# Reshaping a nanobody against a winged helix-turn-helix domain

At the centre of this site was a lysine with greasy and aromatic neighbours: a positive charge in a patch that otherwise favoured oily contact. The target was a winged helix-turn-helix domain-containing protein from Enterobacterales, a member of a fold family best known for binding DNA. The binder was a nanobody, a single antibody domain that reaches its target mainly through three loops, CDR1, CDR2 and CDR3. The structures here were computed, and so was every verdict on binding; none of it was measured at the bench.

Target sequence: MQNDETDMHMDDRIYGFVLDENTLFKIDTRKILFYSEDNFDQSIFFKAISLNETQARLLIYLLTYRHNIVINKNDILKGVWDEFDMSSSNQRLWQTVNILRRKLKSAGLAYDLISNERGHGYSIDGGRIKVLHIY

Starting nanobody: QVQLQESGGGLVQPGGSLRLSCAASGRTISTLDSSWFRQAPGKEREFVAVAFWRAGLSFYADSVQGRFTVSRDDAKNTVYLQMNSLKPEDTAVYYCAILDDRSDDDVIVYWGQGTQVTVSS

Predicted starting complex, target first:
Amino acid sequence: MQNDETDMHMDDRIYGFVLDENTLFKIDTRKILFYSEDNFDQSIFFKAISLNETQARLLIYLLTYRHNIVINKNDILKGVWDEFDMSSSNQRLWQTVNILRRKLKSAGLAYDLISNERGHGYSIDGGRIKVLHIY
Amino acid sequence: QVQLQESGGGLVQPGGSLRLSCAASGRTISTLDSSWFRQAPGKEREFVAVAFWRAGLSFYADSVQGRFTVSRDDAKNTVYLQMNSLKPEDTAVYYCAILDDRSDDDVIVYWGQGTQVTVSS
């Protein structure tokens, strides 16, 4: 059963999303946090990759609708750009998705979170995603 | 700036319990996220638990899920790891890590010195 679009609004009570066992997206700081091991000396450290405001909104939007078989590109343009009085285009969406993919890869995410659905939009491999709520 | 001291380790029989403490000084840690790692002899340091205190949620490595619980006492500026149903494979040095991700580019991680936990008959 698929949720209606009424769930697309960001709940102020969401702290972030667990993307993998060792990877977290925190909304308030717009950072992807992960831990990594330095292969040279086997030490463990936490690292962060920052997202700008548009990149964070796009990632939040995609994660919010992760259960949709396809997240429609025109709906993404509306929700991420048009509602924030920004110009939008398919090229801008494509470029922003590519930036997100690169940042997720550099954070060490072990799977392809965002997939193209040719001509229609994107889909999310949501099986490992957990929503973290603020109390 | 922040100094962390773990305590509460020791020798325990399989099935037993221990509570580890991580006392912080130099700075209040109540607004920061907490984590626990461990390192067994001859192995890489591995994730055990993370607590996102503002969200009231914690995540655990699969190997400890359901047996370990993180908690804290803000008045004592201390984070805890309750370890139940201990197994020989839980034998390791346990490290507290306090995470400050408020800087623009990096997470600042404060590490403790570690406390030994040994589970054997």

Residues were numbered sequentially along each chain, not by an antibody scheme. The lysine was the target's Lys26. Around it lay the target's Tyr15, Leu24, Leu33, Tyr35 and Phe46, with Val18 and Leu132 to one side and the acidic Glu21 and Glu37 also within the binder's reach. In the starting model, two binder aspartates, Asp33 in CDR1 and Asp101 in CDR3, formed salt bridges with Lys26. Phe52 and Phe59 of CDR2 and Leu99 of CDR3 covered oily ground. Each mutant below was compared with the incumbent, the best design so far.

1. The first mutant carried two CDR2 edits, Arg54→Leu/Phe59→Arg. Our model estimated that Arg54→Leu/Phe59→Arg boosted binding, by a plain margin, and the mutant became the incumbent. Arg54 had touched the target's Tyr15 and Ile134 and formed a salt bridge with Asp28. Leu54 kept the Tyr15 contact and gained a backbone-to-backbone hydrogen bond with Tyr135. At position 59, Phe had lain against Val18 and Leu132, whereas Arg lay against Tyr35. Leucine probably suited Tyr15 as an oily partner, but the edits came together, so neither could claim the gain.

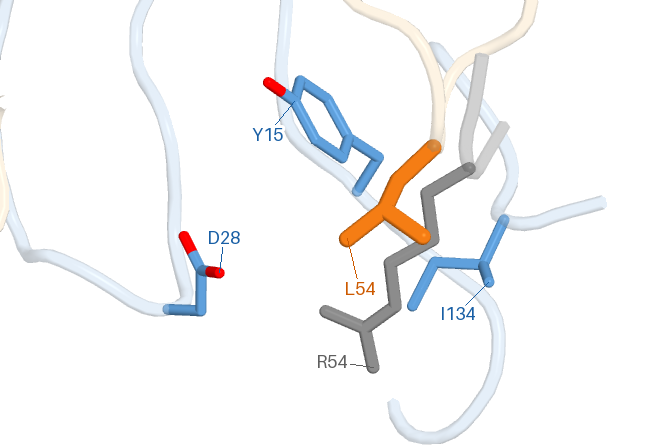
Close-up of Arg54→Leu, with the old side chain in gray, the new one in orange and the target's Tyr15, Asp28 and Ile134 in blue. Here and below, any dashes link polar atoms that lie close in one sampled model; the text goes by what most predictions agree on, which may be fewer bonds.

2. Next came one edit in CDR3, Leu99→Phe. With Leu99→Phe introduced, the predicted affinity of the binder for the target held steady, and the incumbent stayed. Leu99 had rested against the target's Phe46; Phe99 touched both Phe45 and Phe46. Elsewhere, the binder's Ser35 and Phe37 lost their contacts with Phe46, and Phe52 lost Leu33. Both side chains were oily, which probably explained why the target accepted either.

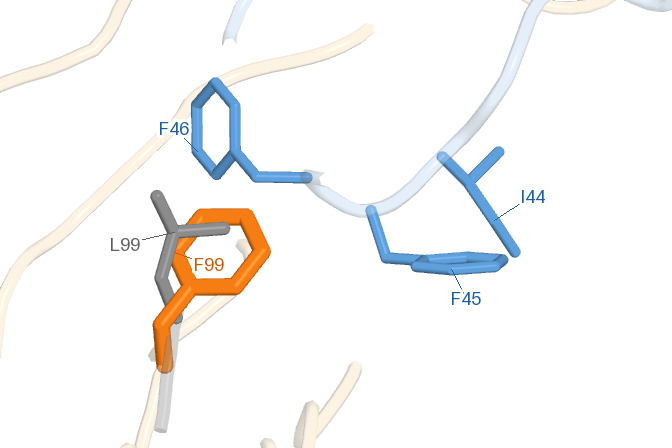
Close-up of Leu99→Phe beside the target's Ile44, Phe45 and Phe46.

3. The third mutant changed two CDR1 residues, Asp33→Tyr/Ser35→Asn. Tagged Asp33→Tyr/Ser35→Asn, the binder was now predicted to bind the target far less readily, and the incumbent stayed. Asp33 had held a salt bridge with the target's Lys26, and Ser35 had sat against Phe46. The model could not place the mutant reliably on the target, so no new contacts could be read. Tyrosine carries no negative charge to offer Lys26, which may have contributed, but the two edits could not be separated.

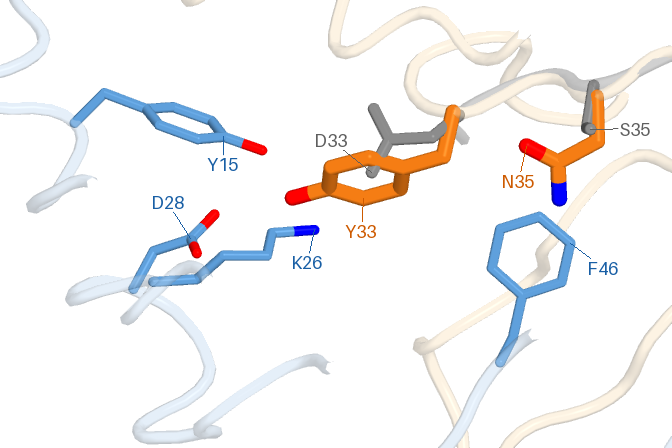
Close-up of Asp33→Tyr and Ser35→Asn, the variant laid onto the earlier design's pose, near the target's Tyr15, Lys26, Asp28 and Phe46.

4. Another pair followed, one edit in CDR2 and one in CDR3: Leu54→Met/Asp104→Tyr. The binder bearing Leu54→Met/Asp104→Tyr was predicted to perform like the incumbent, which kept its place. Met54 preserved both the contact with the target's Tyr15 and the backbone pairing with Tyr135. Asp104 had used its own backbone to hydrogen-bond to Ser50; Tyr104 did the same and added Lys31. Methionine is oily like leucine, and the interactions listed at 104 came from the backbone, so little of what the side chains offered had probably changed.

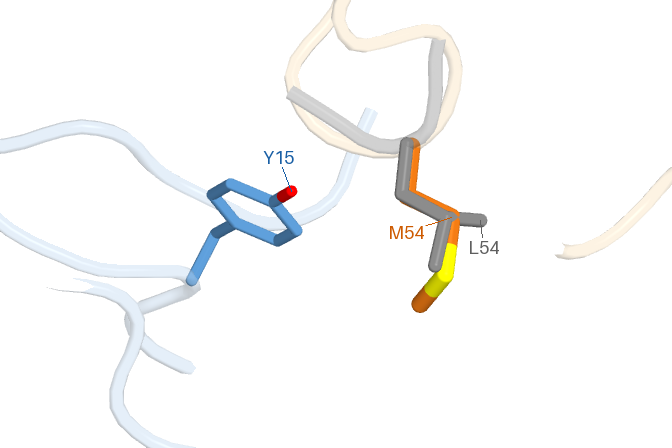
Close-up of Leu54→Met beside the target's Tyr15.

5. The fifth mutant returned to CDR1 with a single edit, Ser35→Phe. In the Ser35→Phe variant, recognition of the target was predicted to be far better, and this mutant became the incumbent. Ser35 had touched only the target's Phe46, while Phe35 lay against both Tyr35 and Phe46. The binder's Arg59 also formed a salt bridge with Glu37, although it gave up its contact with Tyr35. The likeliest reason was that a large aromatic side chain suited this aromatic ground better than a small polar one.

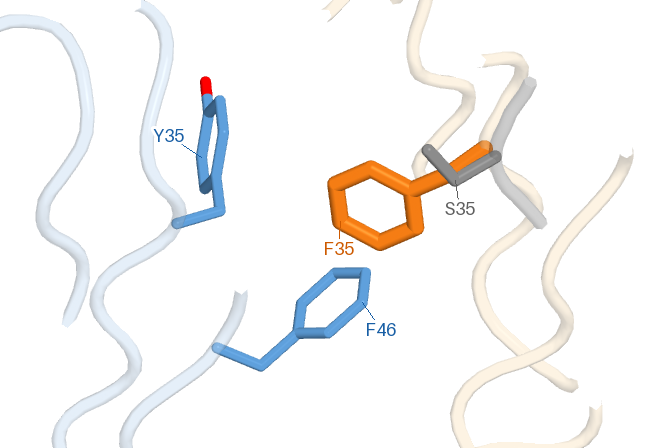
Close-up of Ser35→Phe beside the target's Tyr35 and Phe46.

6. The next edit fell in CDR3, Asp101→Glu. Our model estimated that Asp101→Glu diminished binding severely, so the incumbent stayed. Asp101 had a salt bridge with the target's Lys26, a hydrogen bond to Thr29 and a backbone hydrogen bond to Lys31. Glu101 kept the first two but lost the third, along with its contact with Lys31. Arg59 also lost its salt bridge with Glu37. Charge was unchanged, so the extra length of glutamate was the probable source of trouble.

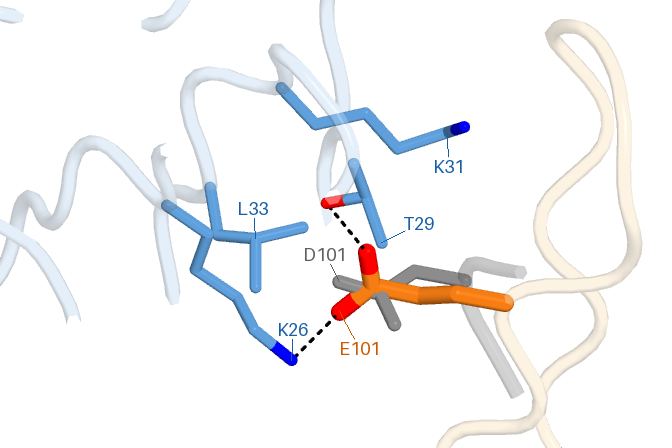
Close-up of Asp101→Glu beside the target's Lys26, Thr29, Lys31 and Leu33.

7. The same position was edited again, this time as Asp101→Val. With Asp101→Val introduced, the predicted affinity of the binder for the target fell steeply, and the incumbent stayed. Val101 still touched the target's Lys26, Thr29 and Lys31, but the salt bridge and both hydrogen bonds made by Asp101 were gone. Nearby, Arg102 lost a salt bridge with Asp28, and Asp104 lost its backbone bond to Ser50. Valine has no charge with which to answer Lys26, a likely part of the cost.

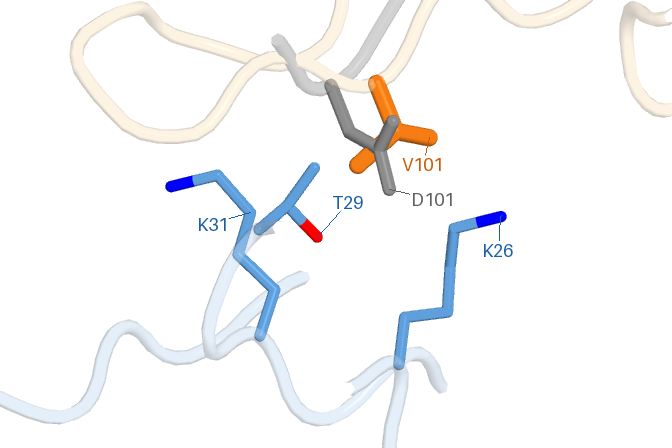
Close-up of Asp101→Val beside the target's Lys26, Thr29 and Lys31.

8. Attention moved to CDR2 and the edit Leu57→Tyr. Tagged Leu57→Tyr, the binder was now predicted to bind the target more readily, by a plain margin, and it became the incumbent. Leu57 had rested against the target's Leu132; Tyr57 covered Val18 as well. The one contact lost elsewhere was between the binder's Val107 and Lys31. The larger aromatic side chain probably helped by covering more of this oily edge.

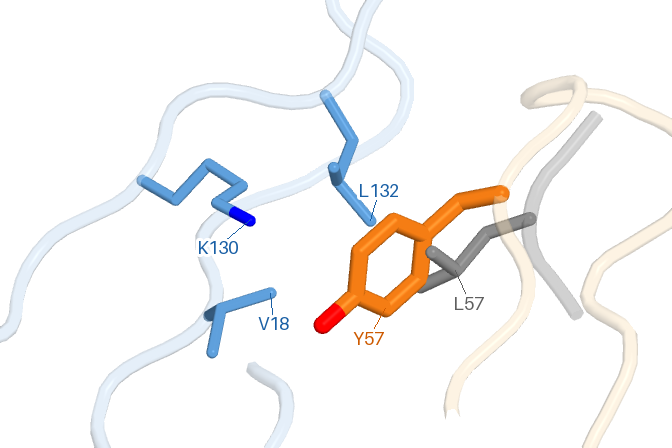
Close-up of Leu57→Tyr beside the target's Val18, Lys130 and Leu132.

9. Two edits then came together, Phe35→Ser in CDR1 and Tyr57→Asp in CDR2. The binder bearing Phe35→Ser/Tyr57→Asp was predicted to underperform the incumbent by a wide margin, so the incumbent stayed. Ser35 kept the target's Phe46 but lost Tyr35, and Asp57 kept Leu132 but lost Val18. Arg59 gave up its contacts with Glu21 and its hydrogen bond to Tyr35. Small or charged side chains were probably poor cover for oily ground, though the shares of the two edits remained unknown.

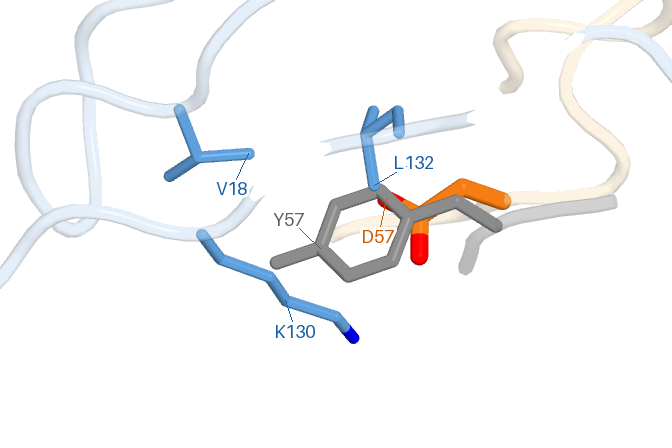
Close-up of Tyr57→Asp beside the target's Val18, Lys130 and Leu132.

10. The tenth mutant revisited CDR3 with Leu99→Asn. In the Leu99→Asn variant, recognition of the target was predicted to be much poorer, and the incumbent stayed. Leu99 had touched the target's Leu33 and Phe46. Asn99 kept only a faint contact with Leu33 and none with Phe46. Phe52 lost Leu33 too. Asparagine is polar, a probable mismatch for a spot where leucine and phenylalanine had scored alike.

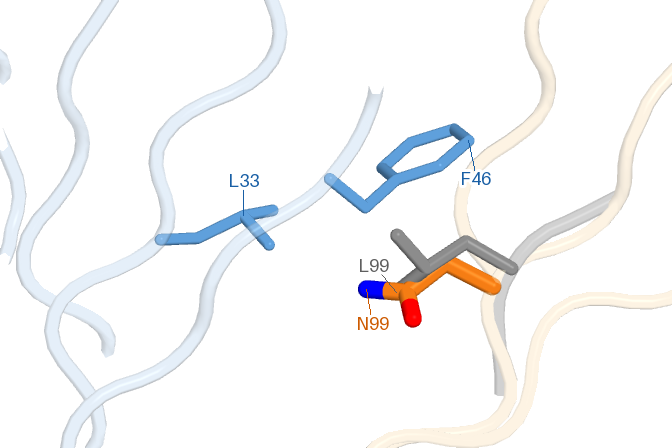
Close-up of Leu99→Asn beside the target's Leu33 and Phe46.

11. Position 59 in CDR2 came next, with Arg59→Phe. Our model estimated that Arg59→Phe did not change binding appreciably, and the incumbent stayed. Arg59 had made salt bridges with the target's Glu21 and Glu37 and hydrogen bonds to Asn22, Tyr35 and the backbone of Glu21. Phe59 made none of these, yet still lay against Glu21, Asn22 and Tyr35. Aromatic contact may have made up for the lost polar bonds.

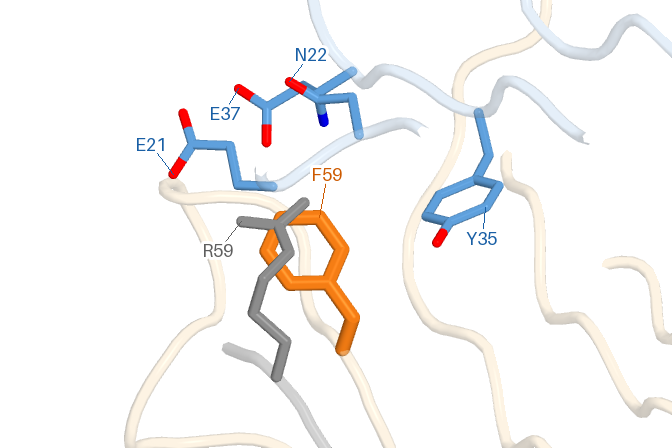
Close-up of Arg59→Phe beside the target's Glu21, Asn22, Tyr35 and Glu37.

12. Nearby in CDR2, the edit was Leu54→Lys. With Leu54→Lys introduced, the predicted affinity of the binder for the target fell, and the incumbent stayed. Lys54 kept the contact with the target's Tyr15 and the backbone pairing with Tyr135, and even added a salt bridge with Asp28. Meanwhile Val50 lost Tyr35, and Phe52 lost both Leu33 and Tyr35. The new charge pair evidently did not offset the rest in the model, perhaps because a charged side chain suited this place less than an oily one.

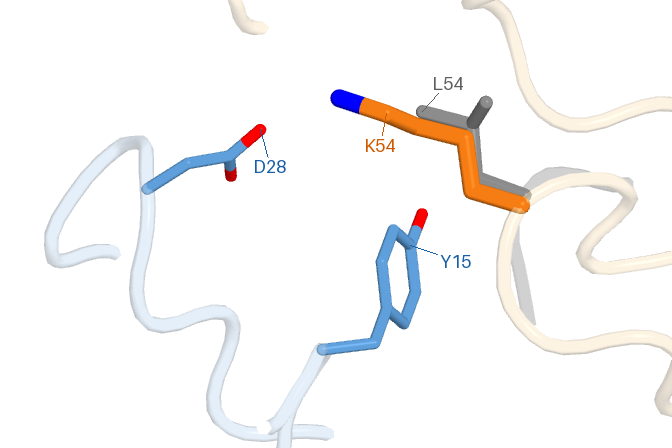
Close-up of Leu54→Lys beside the target's Tyr15 and Asp28.

13. CDR1 was edited once more, with Asp33→Trp. Tagged Asp33→Trp, the binder was now predicted to bind the target far less readily, and the incumbent stayed. Asp33 had made a hydrogen bond to the target's Tyr15 and a salt bridge with Lys26. Trp33 lay against Leu24, Leu33 and Tyr35 instead, while Phe52 lost its contacts with Leu33 and Tyr35. The added oily contact probably could not replace the negative charge facing Lys26.

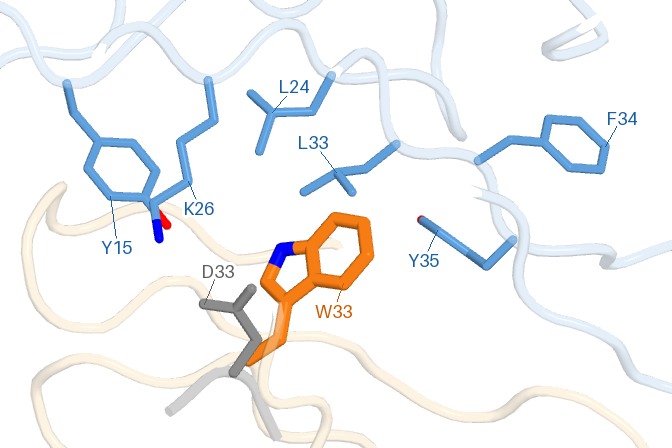
Close-up of Asp33→Trp beside the target's Tyr15, Leu24, Lys26, Leu33, Phe34 and Tyr35.

14. Position 54 was tried again, as Leu54→Phe. The binder bearing Leu54→Phe was predicted to underperform the incumbent, which stayed. Phe54 kept both the contact with the target's Tyr15 and the backbone pairing with Tyr135. The losses lay elsewhere: Phe47 and Arg59 each lost an interaction with Glu37. The bulk of phenylalanine may have been unwelcome, but the contacts at 54 itself did not show why.

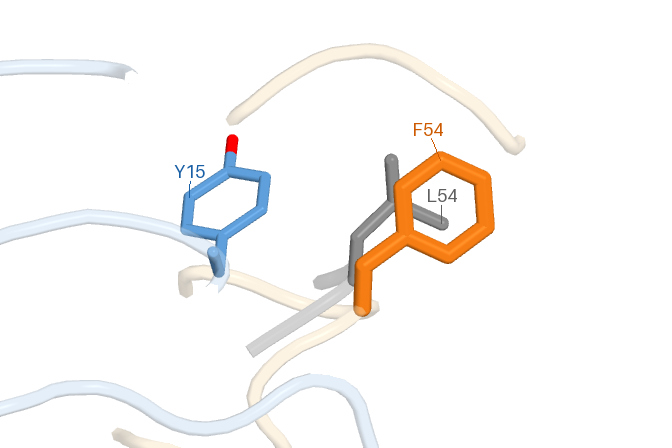
Close-up of Leu54→Phe beside the target's Tyr15.

15. The neighbouring CDR2 residue was then enlarged, Ala55→Phe. In the Ala55→Phe variant, recognition of the target was predicted to be poorer, and the incumbent stayed. Ala55 had touched the target's Tyr15 and Leu132; Phe55 kept both and added Lys26. However, Asp33 lost its hydrogen bond to Tyr15. A much larger side chain may have disturbed the neighbouring contacts.

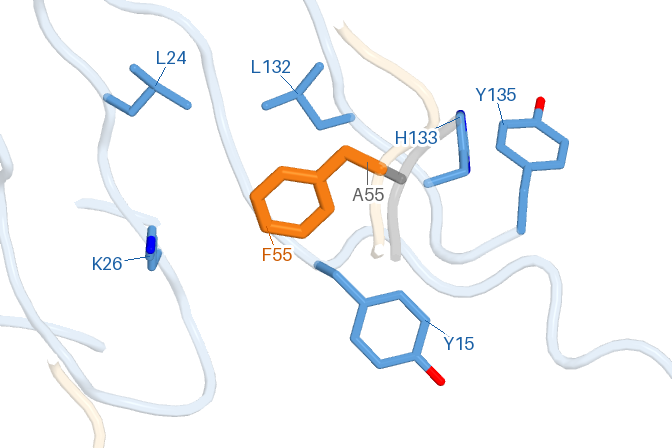
Close-up of Ala55→Phe beside the target's Tyr15, Leu24, Lys26, Leu132, His133 and Tyr135.

16. Position 59 returned with its charge reversed, Arg59→Glu. Our model estimated that Arg59→Glu diminished binding severely, and the incumbent stayed. Glu59 still touched the target's Glu21 and hydrogen-bonded to Tyr35, but both salt bridges, to Glu21 and Glu37, had gone. Repulsion between like charges was the probable reason, since uncharged phenylalanine had been tolerated here.

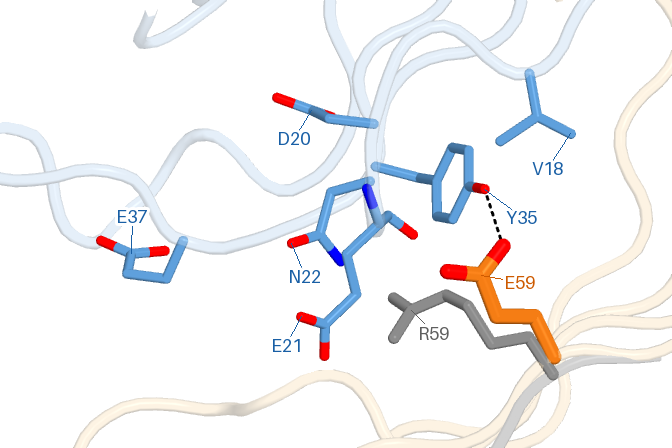
Close-up of Arg59→Glu beside the target's Val18, Asp20, Glu21, Asn22, Tyr35 and Glu37.

17. A CDR3 edit followed, Asp105→Pro. With Asp105→Pro introduced, the predicted affinity of the binder for the target held steady, and the incumbent stayed. Asp105 had only grazed the target's Lys31 and Ser50, and Pro105 did the same. With so little contact to lose, the side chain probably mattered little.

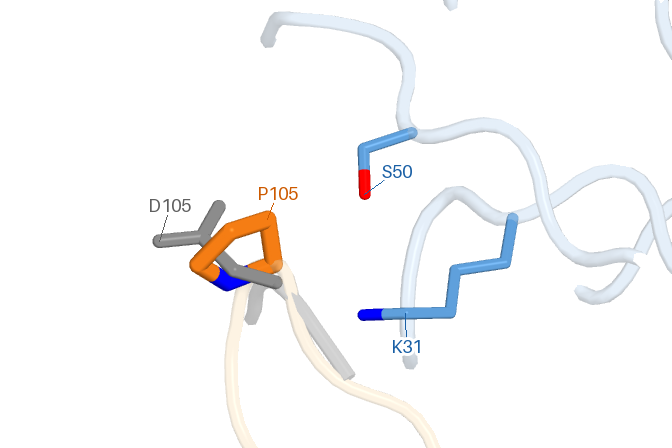
Close-up of Asp105→Pro beside the target's Lys31 and Ser50.

18. Trp53→Tyr altered a CDR2 residue. Tagged Trp53→Tyr, the binder was now predicted to bind the target far less readily, and the incumbent stayed. Neither Trp53 nor Tyr53 made a steady contact with the target. Phe52 lost Leu33 and Tyr35, and Arg59 lost its salt bridge with Glu37, but why this edit should cause that, or cost so much, the contacts did not explain.

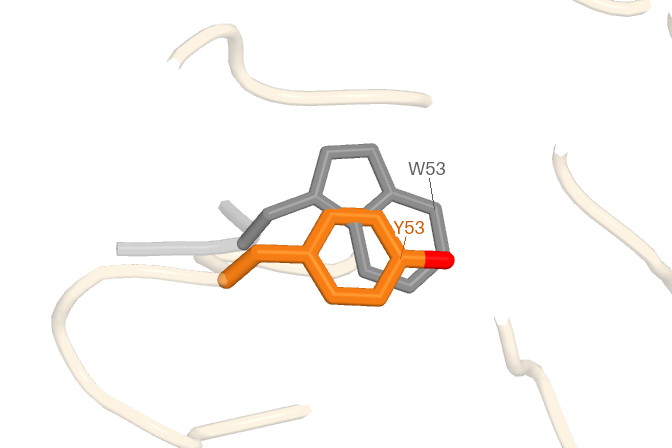
Close-up of Trp53→Tyr, with no target residue close enough to be drawn.

The best design overall was therefore the Leu57→Tyr mutant, which also carried Arg54→Leu, Phe59→Arg and Ser35→Phe. It was predicted to bind far better than the starting nanobody, and its modelled interface was a confident one.

Best design: QVQLQESGGGLVQPGGSLRLSCAASGRTISTLDSFWFRQAPGKEREFVAVAFWLAGYSRYADSVQGRFTVSRDDAKNTVYLQMNSLKPEDTAVYYCAILDDRSDDDVIVYWGQGTQVTVSS

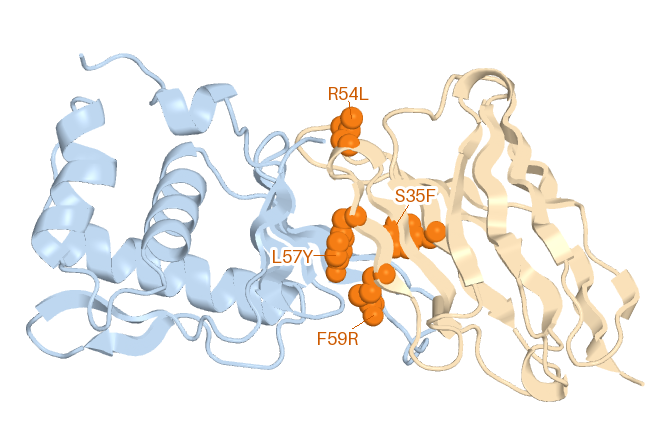
The whole final complex, with the target in pale blue, the binder in pale orange and the side chains that differ from the start as orange spheres.

What, then, did this target want from a binder? The predictions favored a negative charge facing Lys26, supplied by aspartate at both 33 and 101. At 101 even glutamate fell far short, so size seemed to matter as well as charge. At 33 tryptophan failed alone, and tyrosine failed alongside a second edit.

Around that charged centre, the predictions favored oily side chains. Phenylalanine at 35 was far better than serine against Tyr35 and Phe46. Leucine or phenylalanine served at 99, where asparagine did not. Tyrosine at 57 improved on leucine beside Val18 and Leu132; aspartate there looked unpromising, though it was tried only alongside the loss of Phe35.

Position 54 favored leucine, with methionine apparently equivalent, over lysine or phenylalanine. Position 55 favored small alanine over phenylalanine. Position 59 accepted arginine or phenylalanine, but a negative charge near Glu21 and Glu37 was best avoided. Position 105 seemed free to vary, and 104 perhaps so, having been tested only in a pair. Trp53 was best kept, for reasons the model left open.